# A nanobody against a Paucilactobacillus helix-turn-helix protein

A helical tyrosine near the target's C-terminus was the landmark of this site, offering an aromatic ring with hydrophobic, acidic and basic residues nearby. The target was an HTH cro/C1-type domain-containing protein from Paucilactobacillus, possibly a single domain of it, and the binder was a 121-residue nanobody. Every structure and outcome came from prediction, with nothing measured in a laboratory.

Target sequence: MKLIFDATQLNQLFGKELQNKRKLHRLSTHELSAQLQKHYDISVSAMTISRVERGSVVSSDKLFAIARFLDINLNEFINYLPSADEKLK

Starting nanobody: QVQLQESGGGLVQPGGSLRLSCAASGRIFSTDLMSWFRQAPGKEREFVAVAGSSGRLTFYADSVQGRFTVSRDDAKNTVYLQMNSLKPEDTAVYYCAIRKKLSRFSAKYYWGQGTQVTVSS

Backbone model:
């Protein structure tokens, strides 16, 4: 039986939530990029945002800027991280 | 401690829809992960969908993405699976599961009895 999540799927989960929140704010990836630059002086390209939405890794400063701007609750993702013993079952 | 009972399965034509429900006898907390798995004859049980806190943070297997929607109603101790655009490949016994944290190092899964979904043709 395969576990619900492994650690690598957390990036995919975050990416899907990023995309959902971005669309709720009615922002394109280019518009979100501009907002992060305007409000936080953090450079996150539209291409990088698209890659993160598909599960790519981003540096923590960019992660925090994205989460702060989009009002993403990072604590919700911690619950999805499986313990090592869940993979053995 | 927690007992789960699925319902809503049945026979449906390709392209049709079904809504599965899973009622829990015990308390469901926001930290619990509520999920659906399925098992087709001769195959291993596979992940379908999971709903985390309040049902907003969801994740789906690639094979059902865009067609299935998981939701939860913690006040009713119930999780749902809306299945649209059903295909013969979706034919399986569908199981509800809840993952409860026991400690910061471990968790336990509770499983329902399953409900049969058959997509004919």
């Amino acid at each position: 039986m395969k576990l619900i999540f492994d650690a690598t799927q957390l990036n995919q989960l975050f990416g899907k939530e990023l995309q959902n929140k971005r669309k709720l704010h009615r922002l394109s990836t280019h518009e979100l990029s501009a907002q992060l630059q305007k409000h936080y002086d953090i450079s996150v390209s539209a291409m990088t945002i698209s890659r993160v939405e598909r599960g790519s890794v981003v540096s923590s400063d960019k992660l925090f800027a994205i989460a702060r701007f989009l009002d993403i609750n990072l604590n919700e993702f911690i619950n999805y991280l499986p313990s090592a013993d869940e993979k053995l079952k | 401690q927690v007992q789960l009972q699925e319902s809503g399965g049945g026979l449906v034509q390709p392209g049709g829809s079904l809504r599965l429900s899973c009622a829990a006898s015990g308390r469901i907390f926001s930290t619990d992960l509520m999920s659906w798995f399925r098992q087709a004859p001769g195959k291993e049980r596979e992940f379908v969908a999971v709903a985390g806190s309040s049902g907003r943070l969801t994740f789906y297997a690639d094979s059902v993405q865009g067609r299935f929607t998981v939701s939860r109603d913690d006040a009713k101790n119930t999780v749902y699976l809306q299945m649209n655009s059903l295909k013969p490949e979706d034919t399986a016994v569908y199981y509800c599961a809840i993952r409860k944290k026991l400690s910061r190092f471990s968790a336990k899964y509770y499983w329902g009895q399953g409900t049969q979904v058959t997509v004919s043709s």

Numbering runs sequentially along each chain rather than following an antibody scheme. All mutations were in the nanobody, and each variant was compared with the parent sequence, the best design up to that point.

At the start, binder L33, V50, G52 and L57 gathered around that tyrosine, target Y80. Binder F59 lay against target F5, Q9, Q12 and L13, while CDR3 reached target N79, S83 and E86.

## 1. L33F+R99K

This variant ranked lower, and the model could not place it reliably. In the parent sequence, CDR1 L33 rested against target Y80, while CDR3 R99 hydrogen-bonded to the target N79 backbone and formed a salt bridge with target E86. Phenylalanine is bulkier than leucine and lysine has fewer hydrogen-bond donors than arginine, so either could have mattered.

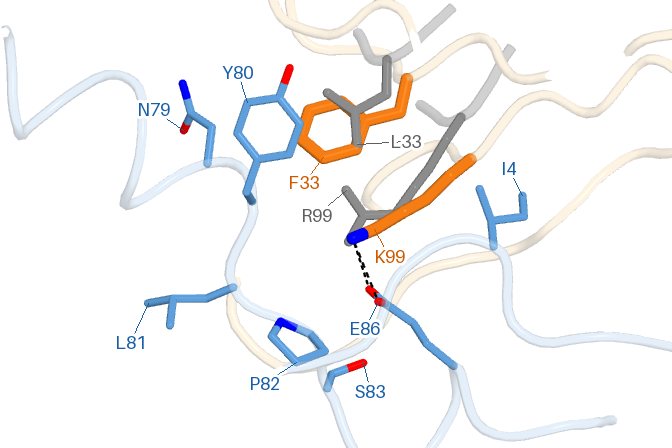
L33F and R99K near target N79, Y80 and E86, with old side chains in gray, new ones in orange and target residues in blue. Throughout, dashed lines are the polar contacts of just the one model drawn; only those that persist from model to model count as bonds in the text.

## 2. T31S+R99K

The ranking was essentially unchanged, so the parent sequence stayed. K99 reproduced arginine's bonds to target N79 and E86, although CDR1 S31 lost the backbone hydrogen bond to target N79. Since lysine was tolerated here, L33F became the likelier problem in variant 1.

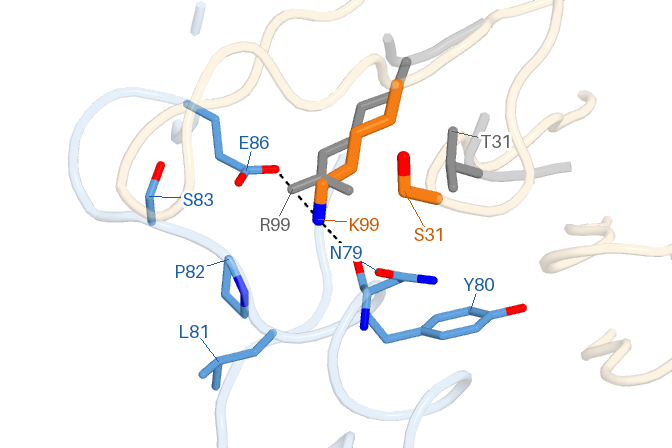
T31S and R99K with target N79, Y80 and E86.

## 3. T31S+S54G+A107S

This combination was predicted to bind better and became the parent sequence. In CDR3, A107 had simply rested against target E86, whereas S107 added a hydrogen bond to it and a backbone hydrogen bond to target S83. Binder S106 also bonded to target D85. S31 only grazed target N79, and CDR2 position 54 had no stable contact either way. A small hydroxyl plausibly suited this polar loop, though A107S was not tested alone.

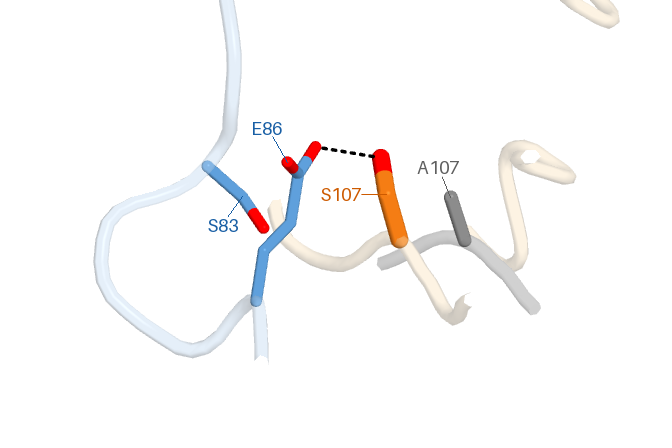
A107S beside target S83 and E86.

## 4. F105W+S107K

A weaker binder was expected from this CDR3 pair. W105 made a backbone hydrogen bond to target S83, which phenylalanine had only brushed, but K107 lost serine's bonds to target S83 and E86. Despite the acidic neighbors, lysine formed no salt bridge, perhaps because it was too long for the position.

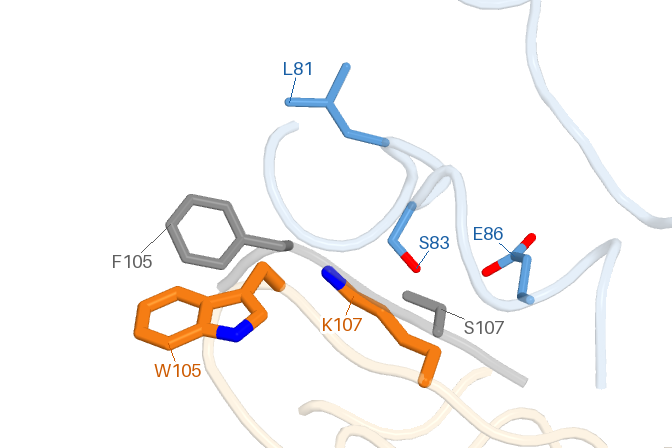
F105W and S107K with target L81, S83 and E86.

## 5. S31V+L33T+L57F+S106H

The variant ranked lower and its pose shifted. In CDR2, F57 kept most of leucine's neighbors but lost target E17 and the backbone hydrogen bond to target Y80. Binder G52 lost its bond to that tyrosine too. V31, T33 and H106 retained their predecessors' contacts, so the larger ring at 57 may have displaced the loop.

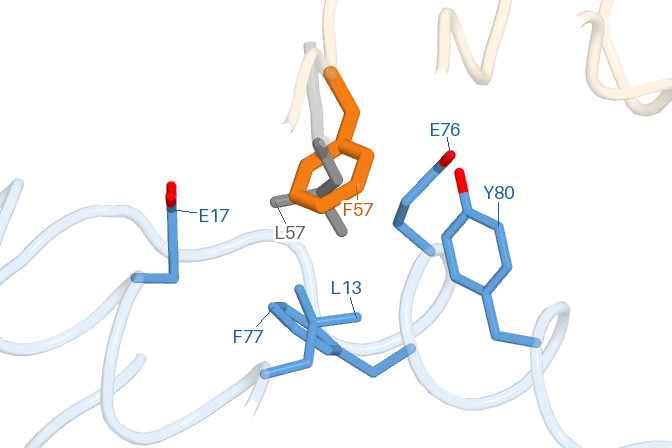
L57F among target L13, E17, E76, F77 and Y80.

## 6. G52K+R99Y

Predicted binding was far worse, and no dependable complex emerged. CDR2 G52 had brought its backbone within hydrogen-bonding distance of target Y80, where a long charged side chain might not fit. Tyrosine at 99 also removed the charge that had paired with target E86.

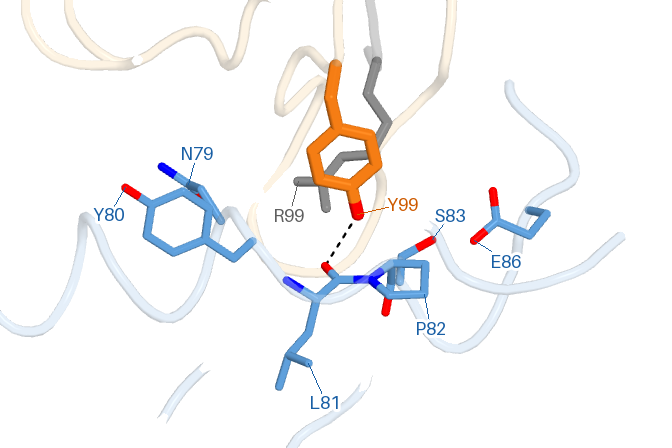
R99Y near target N79, Y80 and E86.

## 7. L33F+F59L

These mutations ranked far lower, leaving the binding mode uncertain. CDR2 F59 had spread across target F5, Q9, Q12 and L13, a surface leucine would probably cover less well. L33F had now appeared in two unplaceable variants, hinting at limited room beside target Y80.

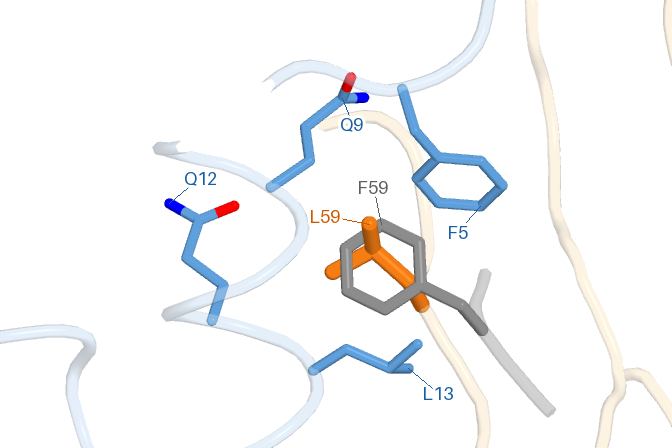
F59L facing target F5, Q9, Q12 and L13.

## 8. S31T+G52L+S107A+K108E

This variant was predicted to bind worse. L52 reached target F5, L13 and Y80, but the backbone hydrogen bonds from binder positions 52 and 57 to target Y80 disappeared, and binder S53 made one instead. A107 gave up serine's hydrogen bonds, while T31 and E108 touched little or nothing. The added hydrophobic contact apparently did not offset the losses.

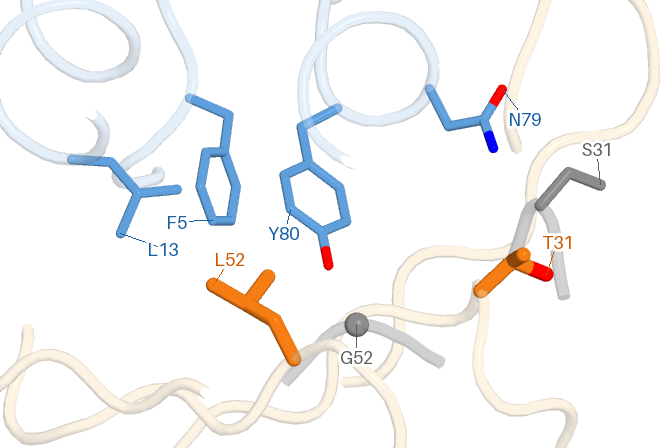
S31T and G52L with target F5, L13, N79 and Y80.

## 9. V50T+F59Y

The pair ranked about level with the parent sequence and was not kept. In CDR2, T50, similar in shape to valine, stayed against target Y80 and added target F5. Y59 still covered target F5 and L13, exchanging target Q9 and Q12 for K16. Preserving shape seemed sufficient here.

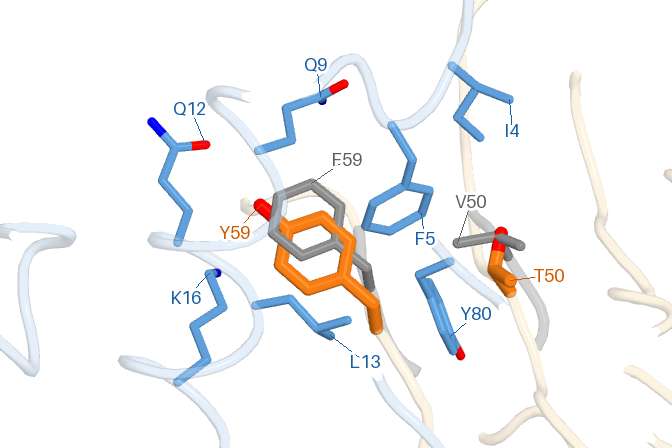
V50T and F59Y near target F5, L13, K16 and Y80.

## 10. S31D+A51K+T58A+F59E

A much weaker binder was expected, with no trustworthy pose. Binder S31, A51 and T58 had only skimmed the target, whereas F59 had covered hydrophobic target F5 and L13. Replacing that ring with a carboxylate was the most obvious liability, although the other mutations could have contributed.

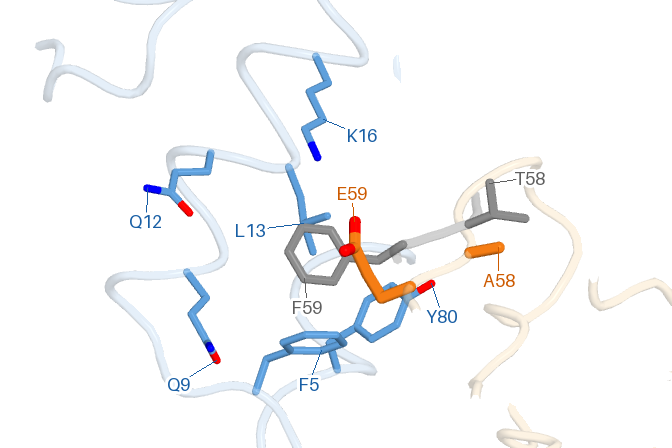
T58A and F59E near target F5, L13 and Y80.

## 11. V50M+L57E+R99P+S107F

The ranking fell sharply, and the model settled on no reliable arrangement. Glutamate replaced a leucine lying against target F77 and Y80 and the acidic E17 and E76, inviting repulsion. P99 and F107 removed side chains that had bonded to target E86, and M50 added length beside target Y80. Any of these could have been responsible.

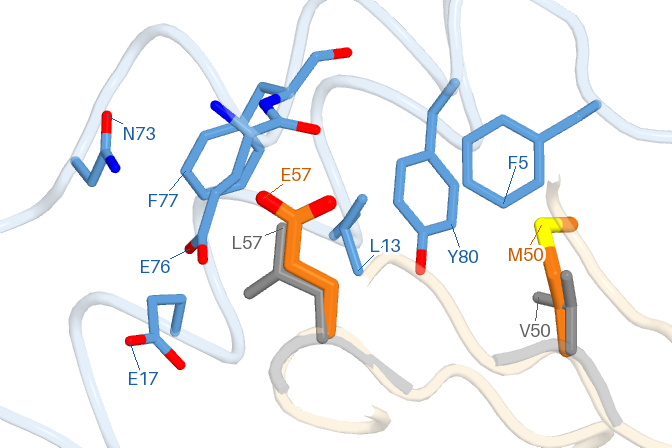
V50M and L57E, laid onto the parent sequence's pose, near target E17, E76, F77 and Y80.

## 12. S31T+F105Y

Predicted binding hardly moved, and the parent sequence was retained. T31 sat more closely against target N79, while Y105, like phenylalanine, only brushed target S83. Both positions appeared peripheral.

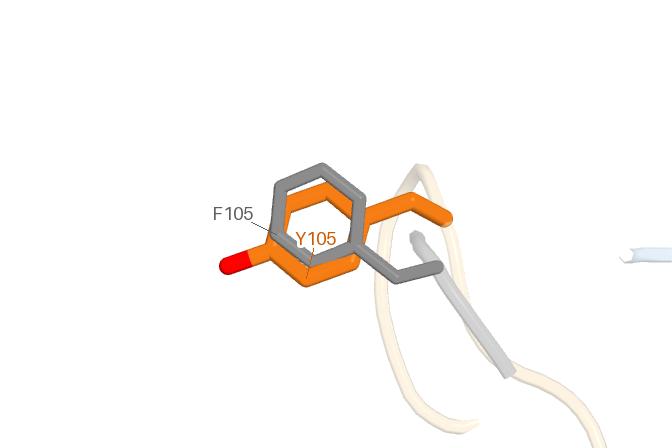
F105Y, with no target residue close enough to be drawn.

## 13. S35F+R99K+K101T+S106R

This variant ranked higher and became the parent sequence. CDR1 S35 had made no stable contact, but F35 reached target F5, as did framework F47. K99 bonded to the backbone of target N79 and L81 without arginine's salt bridge. In CDR3, T101 just reached target N79, and R106 lost serine's bond to target D85. Covering the target's hydrophobic N-terminal loop was the most plausible gain, though it was not isolated.

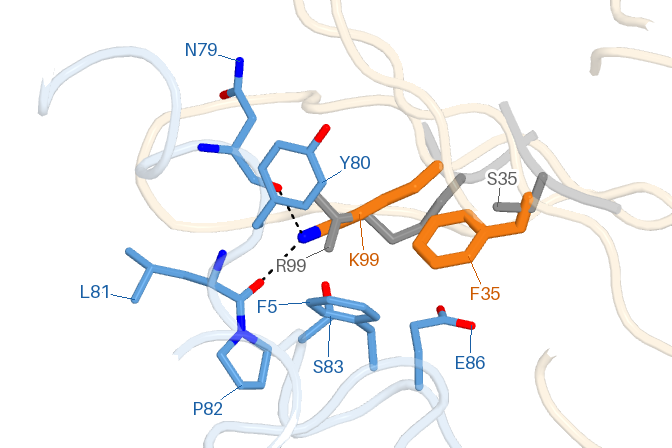
S35F and R99K with target F5, N79, L81 and E86.

## 14. F35S+R56S

The pair was predicted to bind far worse. S35 lost target F5, and framework F37, F47 and W111 lost hydrophobic contacts as well. In CDR2, S56 gave up arginine's salt bridges to target E17 and E76. The result fitted a role for F35, but the two losses could not be separated.

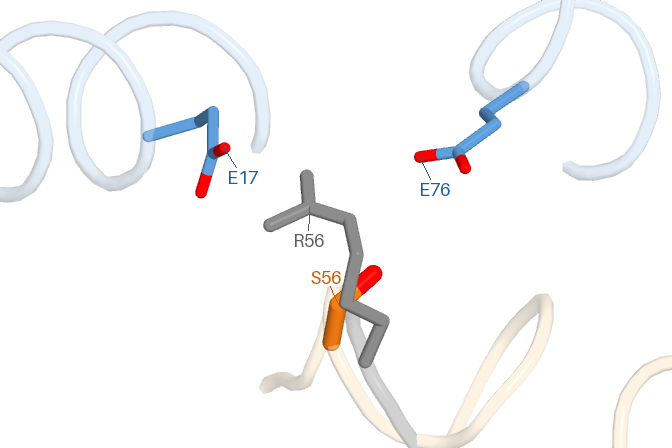
R56S beside target E17 and E76.

## 15. L33Q+L57M+F59Y+T101S

This set ranked far lower and yielded no credible pose. Both leucines had flanked target Y80, so polar glutamine and flexible methionine may have loosened that fit. F59Y had been tolerated in variant 9 and T101 had little contact, making those mutations less likely causes.

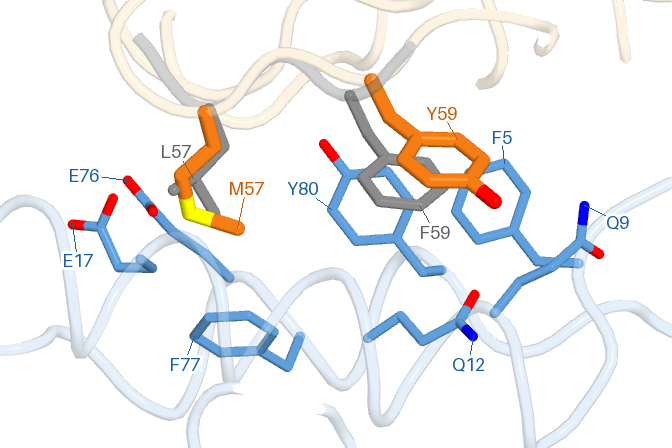
L57M and F59Y near target F5, E76, F77 and Y80.

## 16. F105Y+Y109V

A stronger binder was expected, and this became the parent sequence. CDR3 V109 touched target I4 and E86, as tyrosine had, while position 105 stayed clear of the target. Binder F35 gained target I4, and K99 gained a hydrogen bond to target S83. With F105Y part of a neutral pair earlier, the smaller valine may have let its neighbors settle closer, but the contacts did not establish this.

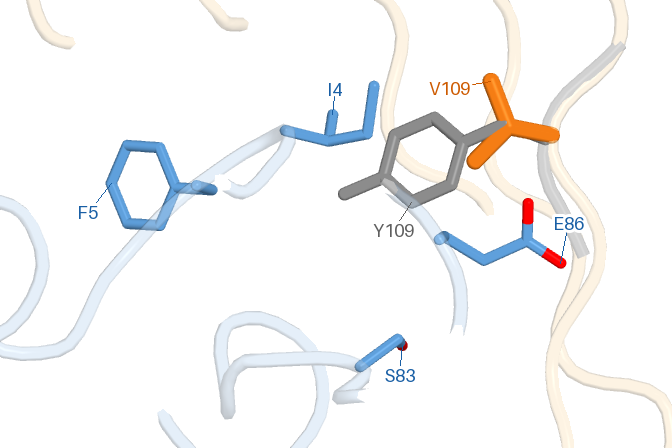
Y109V with target I4, F5, S83 and E86.

## 17. L33I+V50G+S107D

Predicted binding dropped steeply. I33 kept leucine's contacts with target N79 and Y80, but G50 lost valine's with target F5 and Y80, and binder G52 lost its backbone hydrogen bond. D107 forfeited serine's bond to target S83 and placed a negative charge near an acidic loop. A cavity at 50, repulsion at 107, or both could explain the drop.

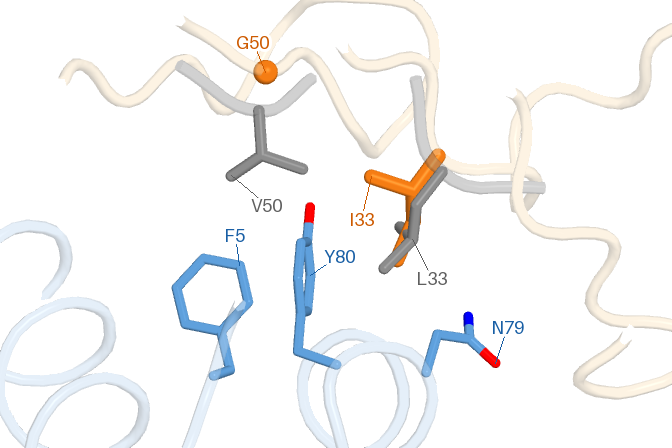
L33I and V50G near target F5, N79 and Y80.

## The final design

Variant 16 was the best overall, ranking far above the start with a confidently predicted interface. It carried T31S+S35F+S54G+R99K+K101T+F105Y+S106R+A107S+Y109V.

Final nanobody: QVQLQESGGGLVQPGGSLRLSCAASGRIFSSDLMFWFRQAPGKEREFVAVAGSGGRLTFYADSVQGRFTVSRDDAKNTVYLQMNSLKPEDTAVYYCAIKKTLSRYRSKVYWGQGTQVTVSS

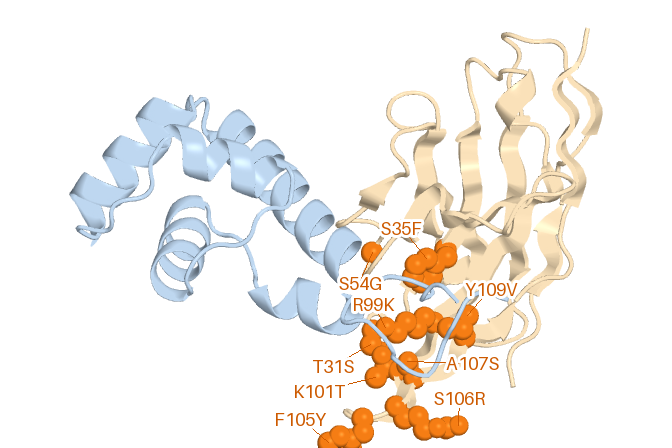
The final complex, with the target in pale blue, the binder in pale orange and side chains that differ from the start as orange spheres.

## What the predictions favored

Mutations always came in groups, so these preferences were inferred. Around target Y80, the predictions favored leucines at binder 33 and 57, a valine-sized side chain at 50, and glycine at 52 with its backbone hydrogen bond. Target I4 and F5 suited hydrophobic cover from binder F35 and V109, supported by framework F37, F47 and W111. The target helix bearing L13 suited an aromatic ring at binder 59.

At the polar edges, the best design paired binder R56 with target E17 and E76, and binder E44 with target K2. Target residues 79 to 86 suited lysine or arginine at binder 99 and serine at 107.

The changes to avoid were those recurring in lower-ranked variants or stripping central contacts: phenylalanine at 33, side chains at 52, replacement of L57, non-aromatic residues at 59, serine at 35 together with loss of R56, glycine at 50, and bulk or charge at 107.